Biochemist: The target is an integron protein from Acuticoccus, possibly one domain of it: MRRPVAATLAIVLTGLMAAVPPTFGATVTQDDSHDVLIEIGGDASVNACAQSGAVVDAGKDGAVVRRGPSEDYGLLDQLVDGTSVFVCATEGSWLAVVYGSGDCGVSEPWPEKKTYNGPCLSGWLPASRVKIIAG

The starting binder is a nanobody, numbered sequentially: QVQLQESGGGLVQAGGSLRLSCAASGSNISRLVMGWYRQAPGKEREFVAAILRGGFTKYADSVKGRFTISRDNAKNTVYLQMNSLKPEDTAVYYCAVIGLLGNQYDYWGQGTQVTVSS

Predicted complex (target, then binder):
Amino acid sequence: MRRPVAATLAIVLTGLMAAVPPTFGATVTQDDSHDVLIEIGGDASVNACAQSGAVVDAGKDGAVVRRGPSEDYGLLDQLVDGTSVFVCATEGSWLAVVYGSGDCGVSEPWPEKKTYNGPCLSGWLPASRVKIIAG
Amino acid sequence: QVQLQESGGGLVQAGGSLRLSCAASGSNISRLVMGWYRQAPGKEREFVAAILRGGFTKYADSVKGRFTISRDNAKNTVYLQMNSLKPEDTAVYYCAVIGLLGNQYDYWGQGTQVTVSS
Repeated sequence: MRRPVAATLAIVLTGLMAAVPPTFGATVTQDDSHDVLIEIGGDASVNACAQSGAVVDAGKDGAVVRRGPSEDYGLLDQLVDGTSVFVCATEGSWLAVVYGSGDCGVSEPWPEKKTYNGPCLSGWLPASRVKIIAG
Repeated sequence: QVQLQESGGGLVQAGGSLRLSCAASGSNISRLVMGWYRQAPGKEREFVAAILRGGFTKYADSVKGRFTISRDNAKNTVYLQMNSLKPEDTAVYYCAVIGLLGNQYDYWGQGTQVTVSS
């Protein structure tokens, strides 16, 4: 008698676990590029980060930048009103942003989607703390 | 990989001061949230202090006003200045990269013992 059921179960379990990669901000791998993994680009017809904005309504505590798109993720930074940010993705009420001084390299198209590895900082801000200026 | 090495621990009388150092290699700490945790014998490891990428600092209530976290990005080093030490501050102190969830850390050093005698 053939017993095909055991082989099918093993493939499904292995495939499911292997198919669940970390989401944005779910796991931090320490290297020279970033402590937050966001993937941007993948459309050659628009900039890698399609919008830009400025921090608003930050208060004296600043707008909180987190490792991921919820209040359960660890704090990275606190930004003051008027801080410029590039807006690169949205997850619920959170924006994946790139910010910092100098050229962040996201105001140009990236034909392939890839993890941000440029010189600027990345993280997640509440959408309520960002006024979109362009895009 | 980030590697963290703590130093500056030791035996000190109550009311005294110590300065802990954490030298980092393998990554630029200016891009990281760095912190200190401590663990007393028979207790769980607890948060002490953190410094965010922009320089904002956070402290556990039990150490506010007595402990100061700081960093020197040029030396790739984080410090914990501990003043007005109490016997209950006795613990192994760990430098850490504060991780994905706010009360977790991704990497930590081997720790340095701080003992406060009465």

Structural biologist: All the structures and binding outcomes here are computer predictions, not measurements.

Biochemist: Round one is I98F + G99K + L101N, in the binder's CDR3. What do the old residues touch?

Structural biologist: I98 grazes target R67, G99's backbone hydrogen-bonds to it, and L101 rests on target Y73. The changes are predicted to be harmless, without gain, so the starting design remains the running best. F98 takes over the backbone bond, K99 and N101 contact R67, and N101 still meets Y73. Binder L100 loses both as the pose shifts, so gains and losses may cancel.

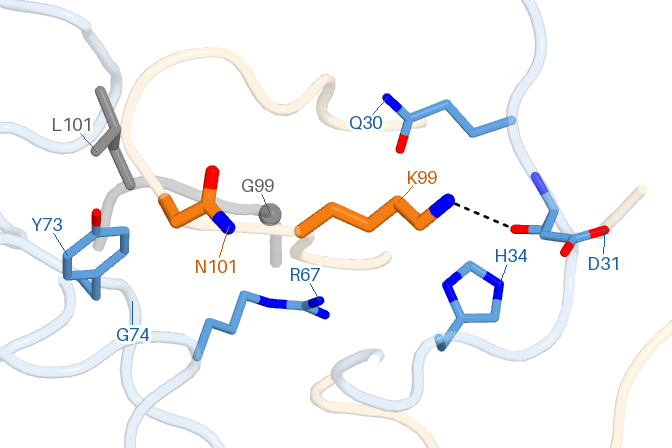
G99K + L101N near target R67 and Y73, with old side chains gray, new ones orange and target residues blue. In every panel, a dashed line is a polar contact in that particular model; only those that persist from model to model count as bonds in the text.

Biochemist: What about R31Q + Y107I?

Structural biologist: R31, in CDR1, hydrogen-bonds to the backbone of target P119 and C120 and lies against L121. Y107, in CDR3, contacts target Q30 and bonds to its backbone. Predicted binding is far weaker, with no reliable pose. Either loss could be responsible.

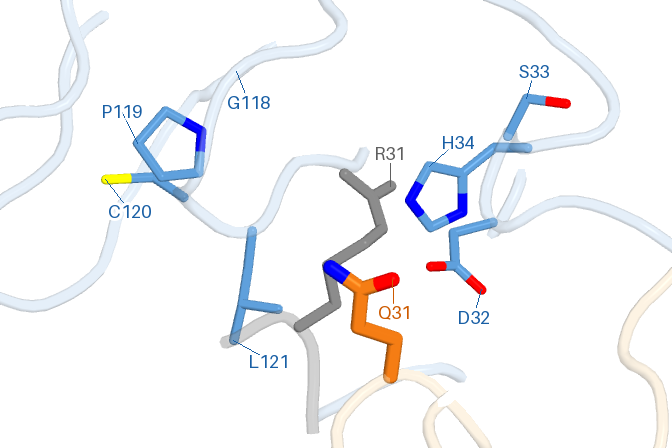
R31Q beside target P119, C120 and L121.

Biochemist: And R31M + D106Q + Y107M?

Structural biologist: The same two contact residues change, along with D106, which has no lasting target partner. This is a much poorer predicted binder, with no settled placement. Methionine is long and flexible, but cannot donate the side-chain hydrogen bonds of arginine or tyrosine, which may matter.

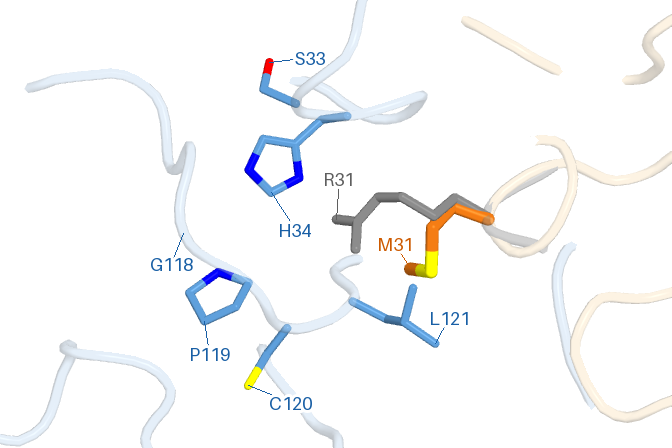
R31M near target P119, C120 and L121.

Biochemist: What does R31L do alone?

Structural biologist: It replaces the arginine that reaches target P119 and C120, and is predicted to be very harmful. No dependable pose emerges. Leucine could offer a greasy surface to target L121, so I infer that arginine's reach and hydrogen bonding count for more.

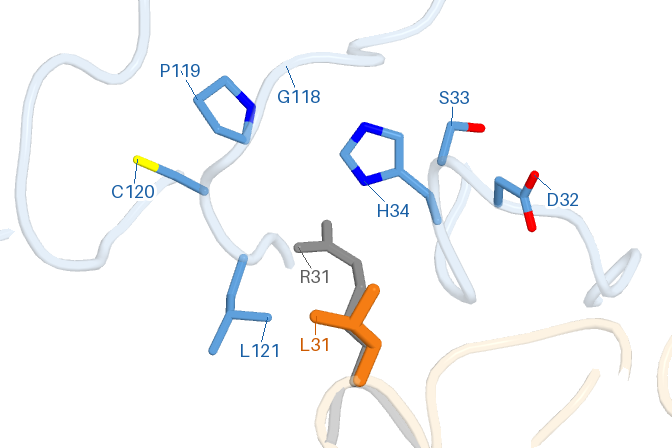
R31L facing target P119, C120 and L121.

Biochemist: How does L52W fare, in CDR2?

Structural biologist: L52 nestles against target L75, D77 and Q78. With tryptophan, predicted binding is much weaker, and the binder has no clear placement. The large, rigid ring probably cannot fit where leucine does.

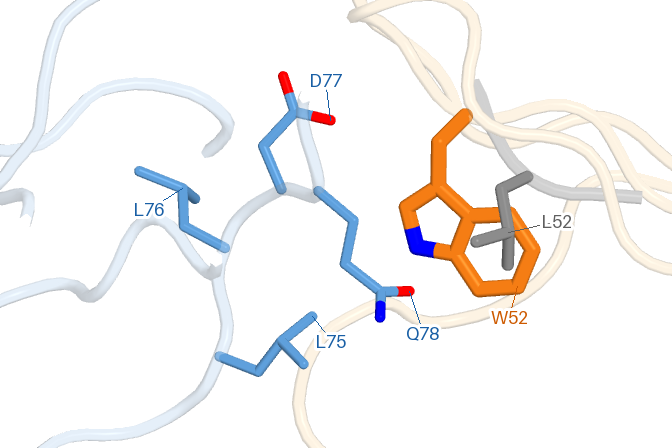
L52W against target L75 through Q78.

Biochemist: Next is R31T + V33Q, both in CDR1.

Structural biologist: R31 holds the target backbone, while V33 sits on target L76. The pair is predicted to be very harmful, leaving no credible pose. Threonine is short and glutamine brings a polar group to a hydrophobic contact, though losing R31 might be enough.

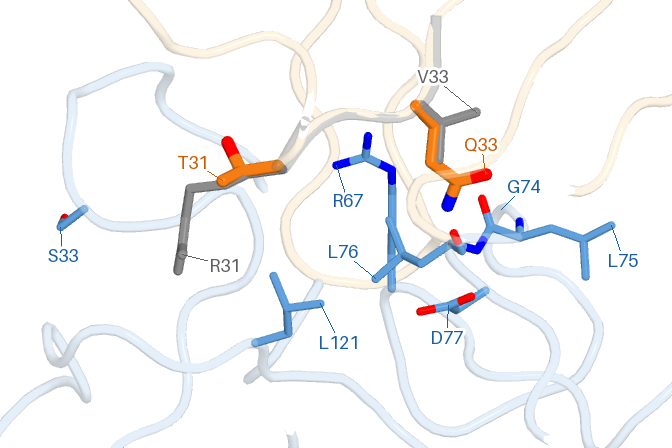
R31T + V33Q near target L76 and L121.

Biochemist: And V33Y by itself?

Structural biologist: This changes only the valine on target L76. The result is a far poorer predicted binder, without a trustworthy pose. I suspect there is too little room for an aromatic ring.

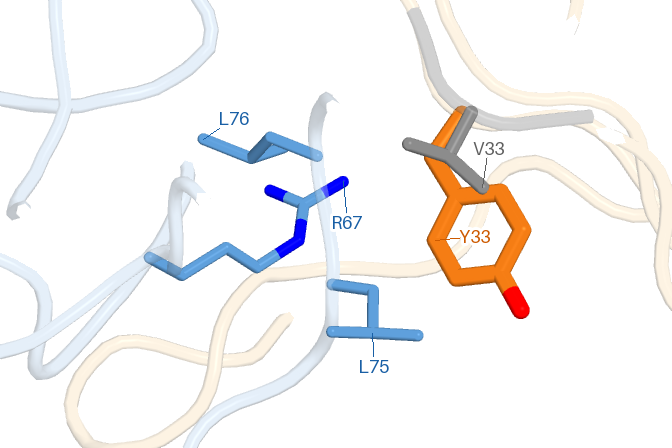
V33Y beside target R67, L75 and L76.

Biochemist: What happens with R31S + V33I?

Structural biologist: The residues contacting target P119 to L121 and L76 change together. Predicted binding falls sharply, and the pose is unresolved. Serine lacks arginine's reach, so this says little about the modest step from valine to isoleucine.

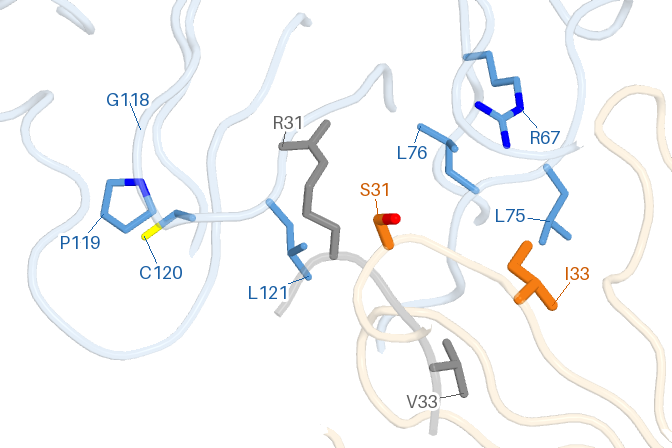
R31S + V33I near target L76, P119 and C120.

Biochemist: Then comes G54D + G99T.

Structural biologist: Both glycines make backbone hydrogen bonds, G54 in CDR2 to target D77 and G99 to target R67. Replacing them this way is predicted to be very harmful, with no convincing pose. The new aspartate may repel D77, but threonine's role cannot be separated. The starting design is still the running best.

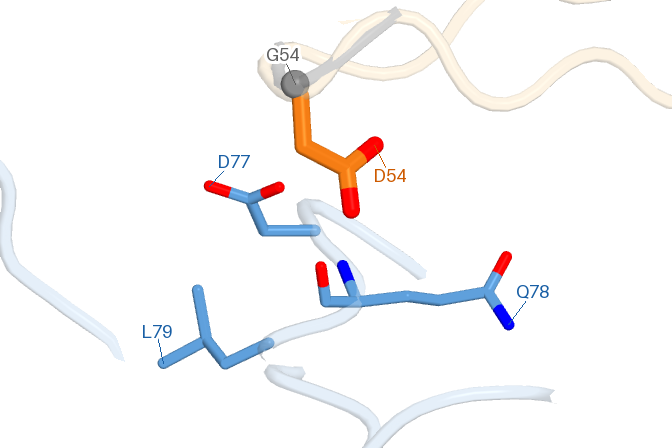
G54D next to target D77, Q78 and L79.

Biochemist: What about G54L + L101S?

Structural biologist: G54 offers only its backbone to target D77, and L101 leans on target Y73. Predicted binding is far stronger, and this becomes the running best. L54 keeps the backbone bond and settles against target D77, Y99 and L121. The pose shifts, and binder R53 gains a salt bridge and backbone bond to D77. S101 only brushes target D72, and binder L100 leaves Y73. Filling hydrophobic space beside position 54 is the likely benefit, although neither change is isolated.

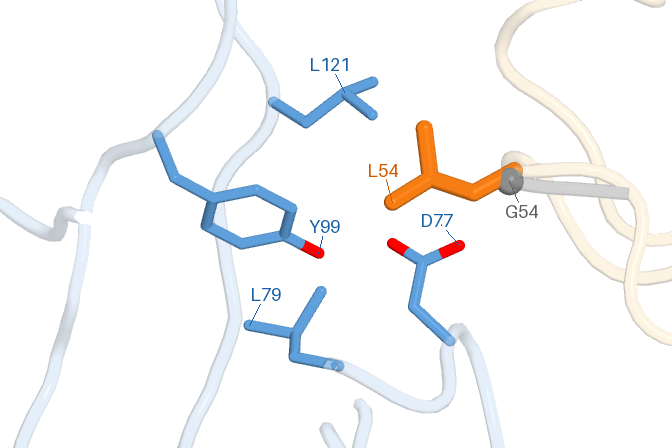
G54L among target D77, L79, Y99 and L121.

Biochemist: On that design, what does L52I + R53S + F56H do?

Structural biologist: L52 now lies along target L75 to Q78, and F56 touches Q78. R53 pairs with target D77, hydrogen-bonds to L76, Y99 and S122, and contacts L121. The variant is a much poorer predicted binder, lacking any firm pose. Serine cannot sustain arginine's network, a plausible cause, though the other changes may contribute.

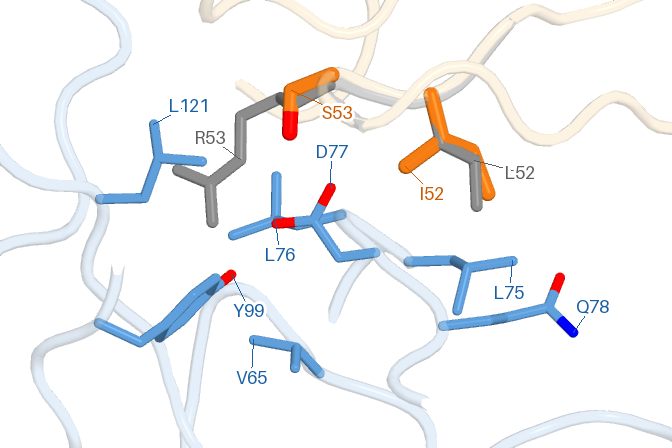
L52I + R53S near target L76, D77, Y99 and L121.

Biochemist: And V33I + V97M + Y105R?

Structural biologist: V33 contacts target L76. In CDR3, V97 contacts target H34, while Y105 has no consistent partner. Predicted binding is far weaker, and no pose is reliable. Larger residues at 33 and 97 might crowd the interface, but no single change can be blamed.

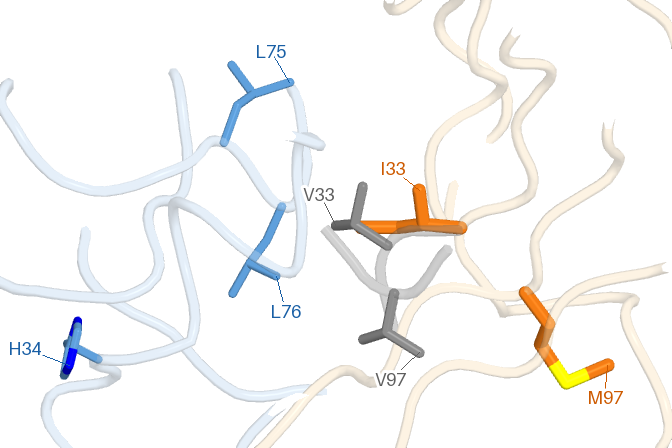
V33I + V97M near target H34 and L76.

Biochemist: What of L100M alone?

Structural biologist: L100 rests against target R67. Methionine is predicted to be harmless but no better, so the running best stands. In a shifted pose, M100 meets target Y73 instead, apparently trading one contact for a comparable one.

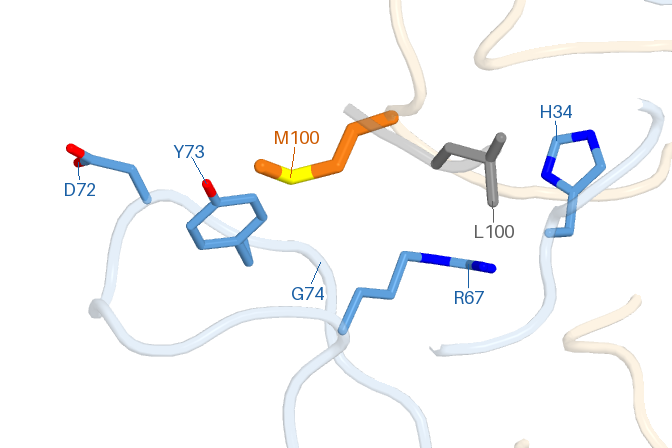
L100M near target R67 and Y73.

Biochemist: How about I29V + G99Y + L100F?

Structural biologist: I29, in CDR1, makes no persistent contact, G99's backbone bonds to target R67, and L100 lies against that arginine. The set is predicted to be helpful and becomes the running best. The pose adjusts, with binder Y99 hydrogen-bonding to target Q30 and contacting both Q30 and R67, while F100 covers target G74 and L75. V29 still has no regular partner. The rings probably add useful surface, though their individual shares are unknown.

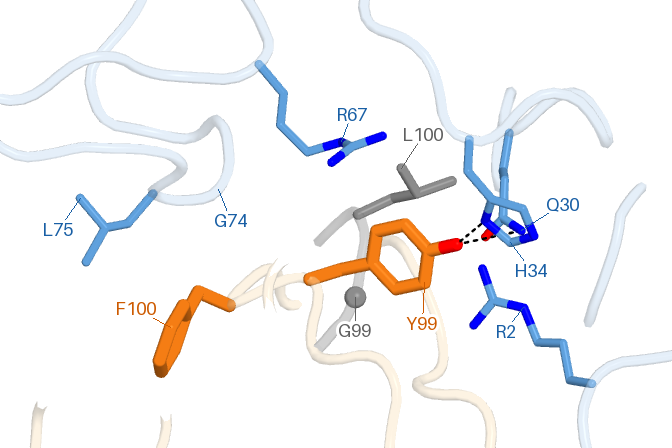
G99Y + L100F around target Q30, R67, G74 and L75.

Biochemist: What does L52F do to that design?

Structural biologist: L52 spans target L75 to Q78. Phenylalanine makes a far poorer predicted binder. It retains only L75 and L76, and as the pose moves, binder R53 loses its backbone bond to L76, K58 leaves L75, and F100 leaves G74. As with tryptophan, a ring seems too bulky here.

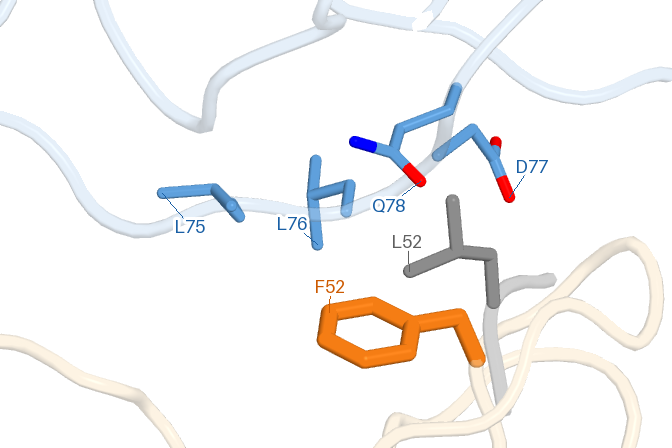
L52F alongside target L75 through Q78.

Biochemist: And L52R + N103M?

Structural biologist: The same leucine on target L75 to Q78 changes, along with N103, a CDR3 residue without stable contacts. Predicted binding is much weaker. The binder sits differently, with R52 pairing with target D77 and bonding to Y99 and S122, the partners R53 has in the running best. M103 finds no steady contact. The new arginine may compete for its neighbor's site, so attractive contacts can come at the expense of the overall fit.

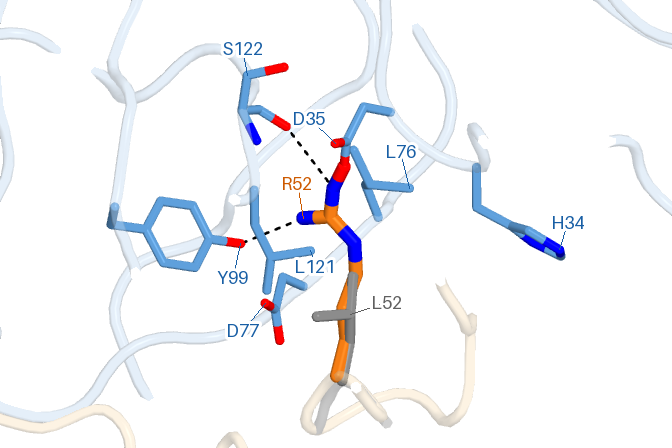
R52 of the L52R variant near target D77, Y99 and S122.

Biochemist: What happens with L54F?

Structural biologist: L54 touches target D77, Y99 and L121, with a backbone bond to D77. This single change gives a better predicted binder, the new running best. F54 keeps those contacts and adds target L79, T83 and G100, while a shift brings binder F56 onto target D61. The ring appears to fill this largely hydrophobic pocket more completely.

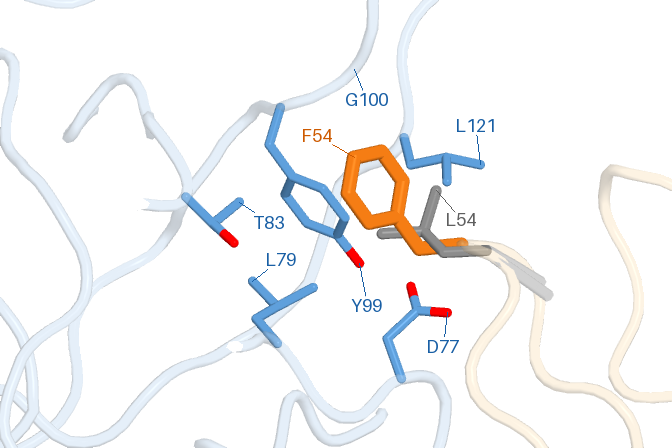
L54F among target L79, T83, Y99, G100 and L121.

Biochemist: And F54L + S101Y?

Structural biologist: F54 occupies that pocket, while S101 just skims target G74. The pair is predicted to be very harmful and is not kept. Y101 reaches target D72 and Y73, but the pose shifts, L54 touches only D77 and L121, and binder F56 loses D61. Giving up the ring at 54 probably explains some of this, and Y101 may also draw the binder out of position.

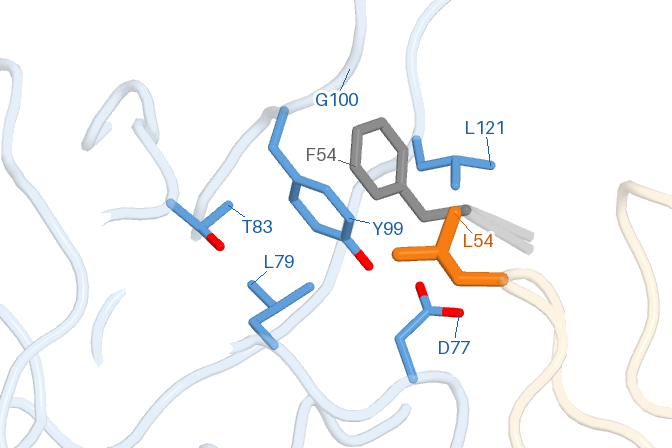
F54L near target D77, L79, Y99 and L121.

Biochemist: Which design is best overall?

Structural biologist: The one carrying I29V + G54F + G99Y + L100F + L101S, a far better predicted binder than the start, with a confidently modelled interface: QVQLQESGGGLVQAGGSLRLSCAASGSNVSRLVMGWYRQAPGKEREFVAAILRFGFTKYADSVKGRFTISRDNAKNTVYLQMNSLKPEDTAVYYCAVIYFSGNQYDYWGQGTQVTVSS

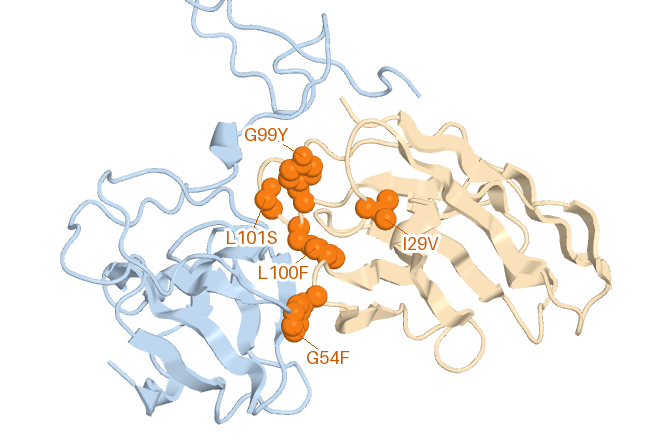
The final complex, with the target pale blue, the binder pale orange and side chains that differ from the start as orange spheres.

Biochemist: So what does this target want from a binder?

Structural biologist: The predictions favor a CDR2 fitted closely along target L75 to Q78. That means leucine at 52, arginine at 53 to engage target D77, Y99 and S122, and phenylalanine at 54 for the pocket around target L79, Y99 and L121. Binder F56 and K58 add contacts around target Q78.

In CDR1, they favor arginine at 31 for the target backbone at P119 and C120, and a small hydrophobic residue at 33 against target L76. CDR3 seems more adaptable. Aromatics at 99 and 100 suit target Q30, R67, G74 and L75, with a small residue at 101, though that evidence comes from combined changes.

The things to avoid are replacing R31, putting rings at 33 or 52 and, less certainly, removing R53, adding an arginine at 52 or placing an acid at 54 beside target D77.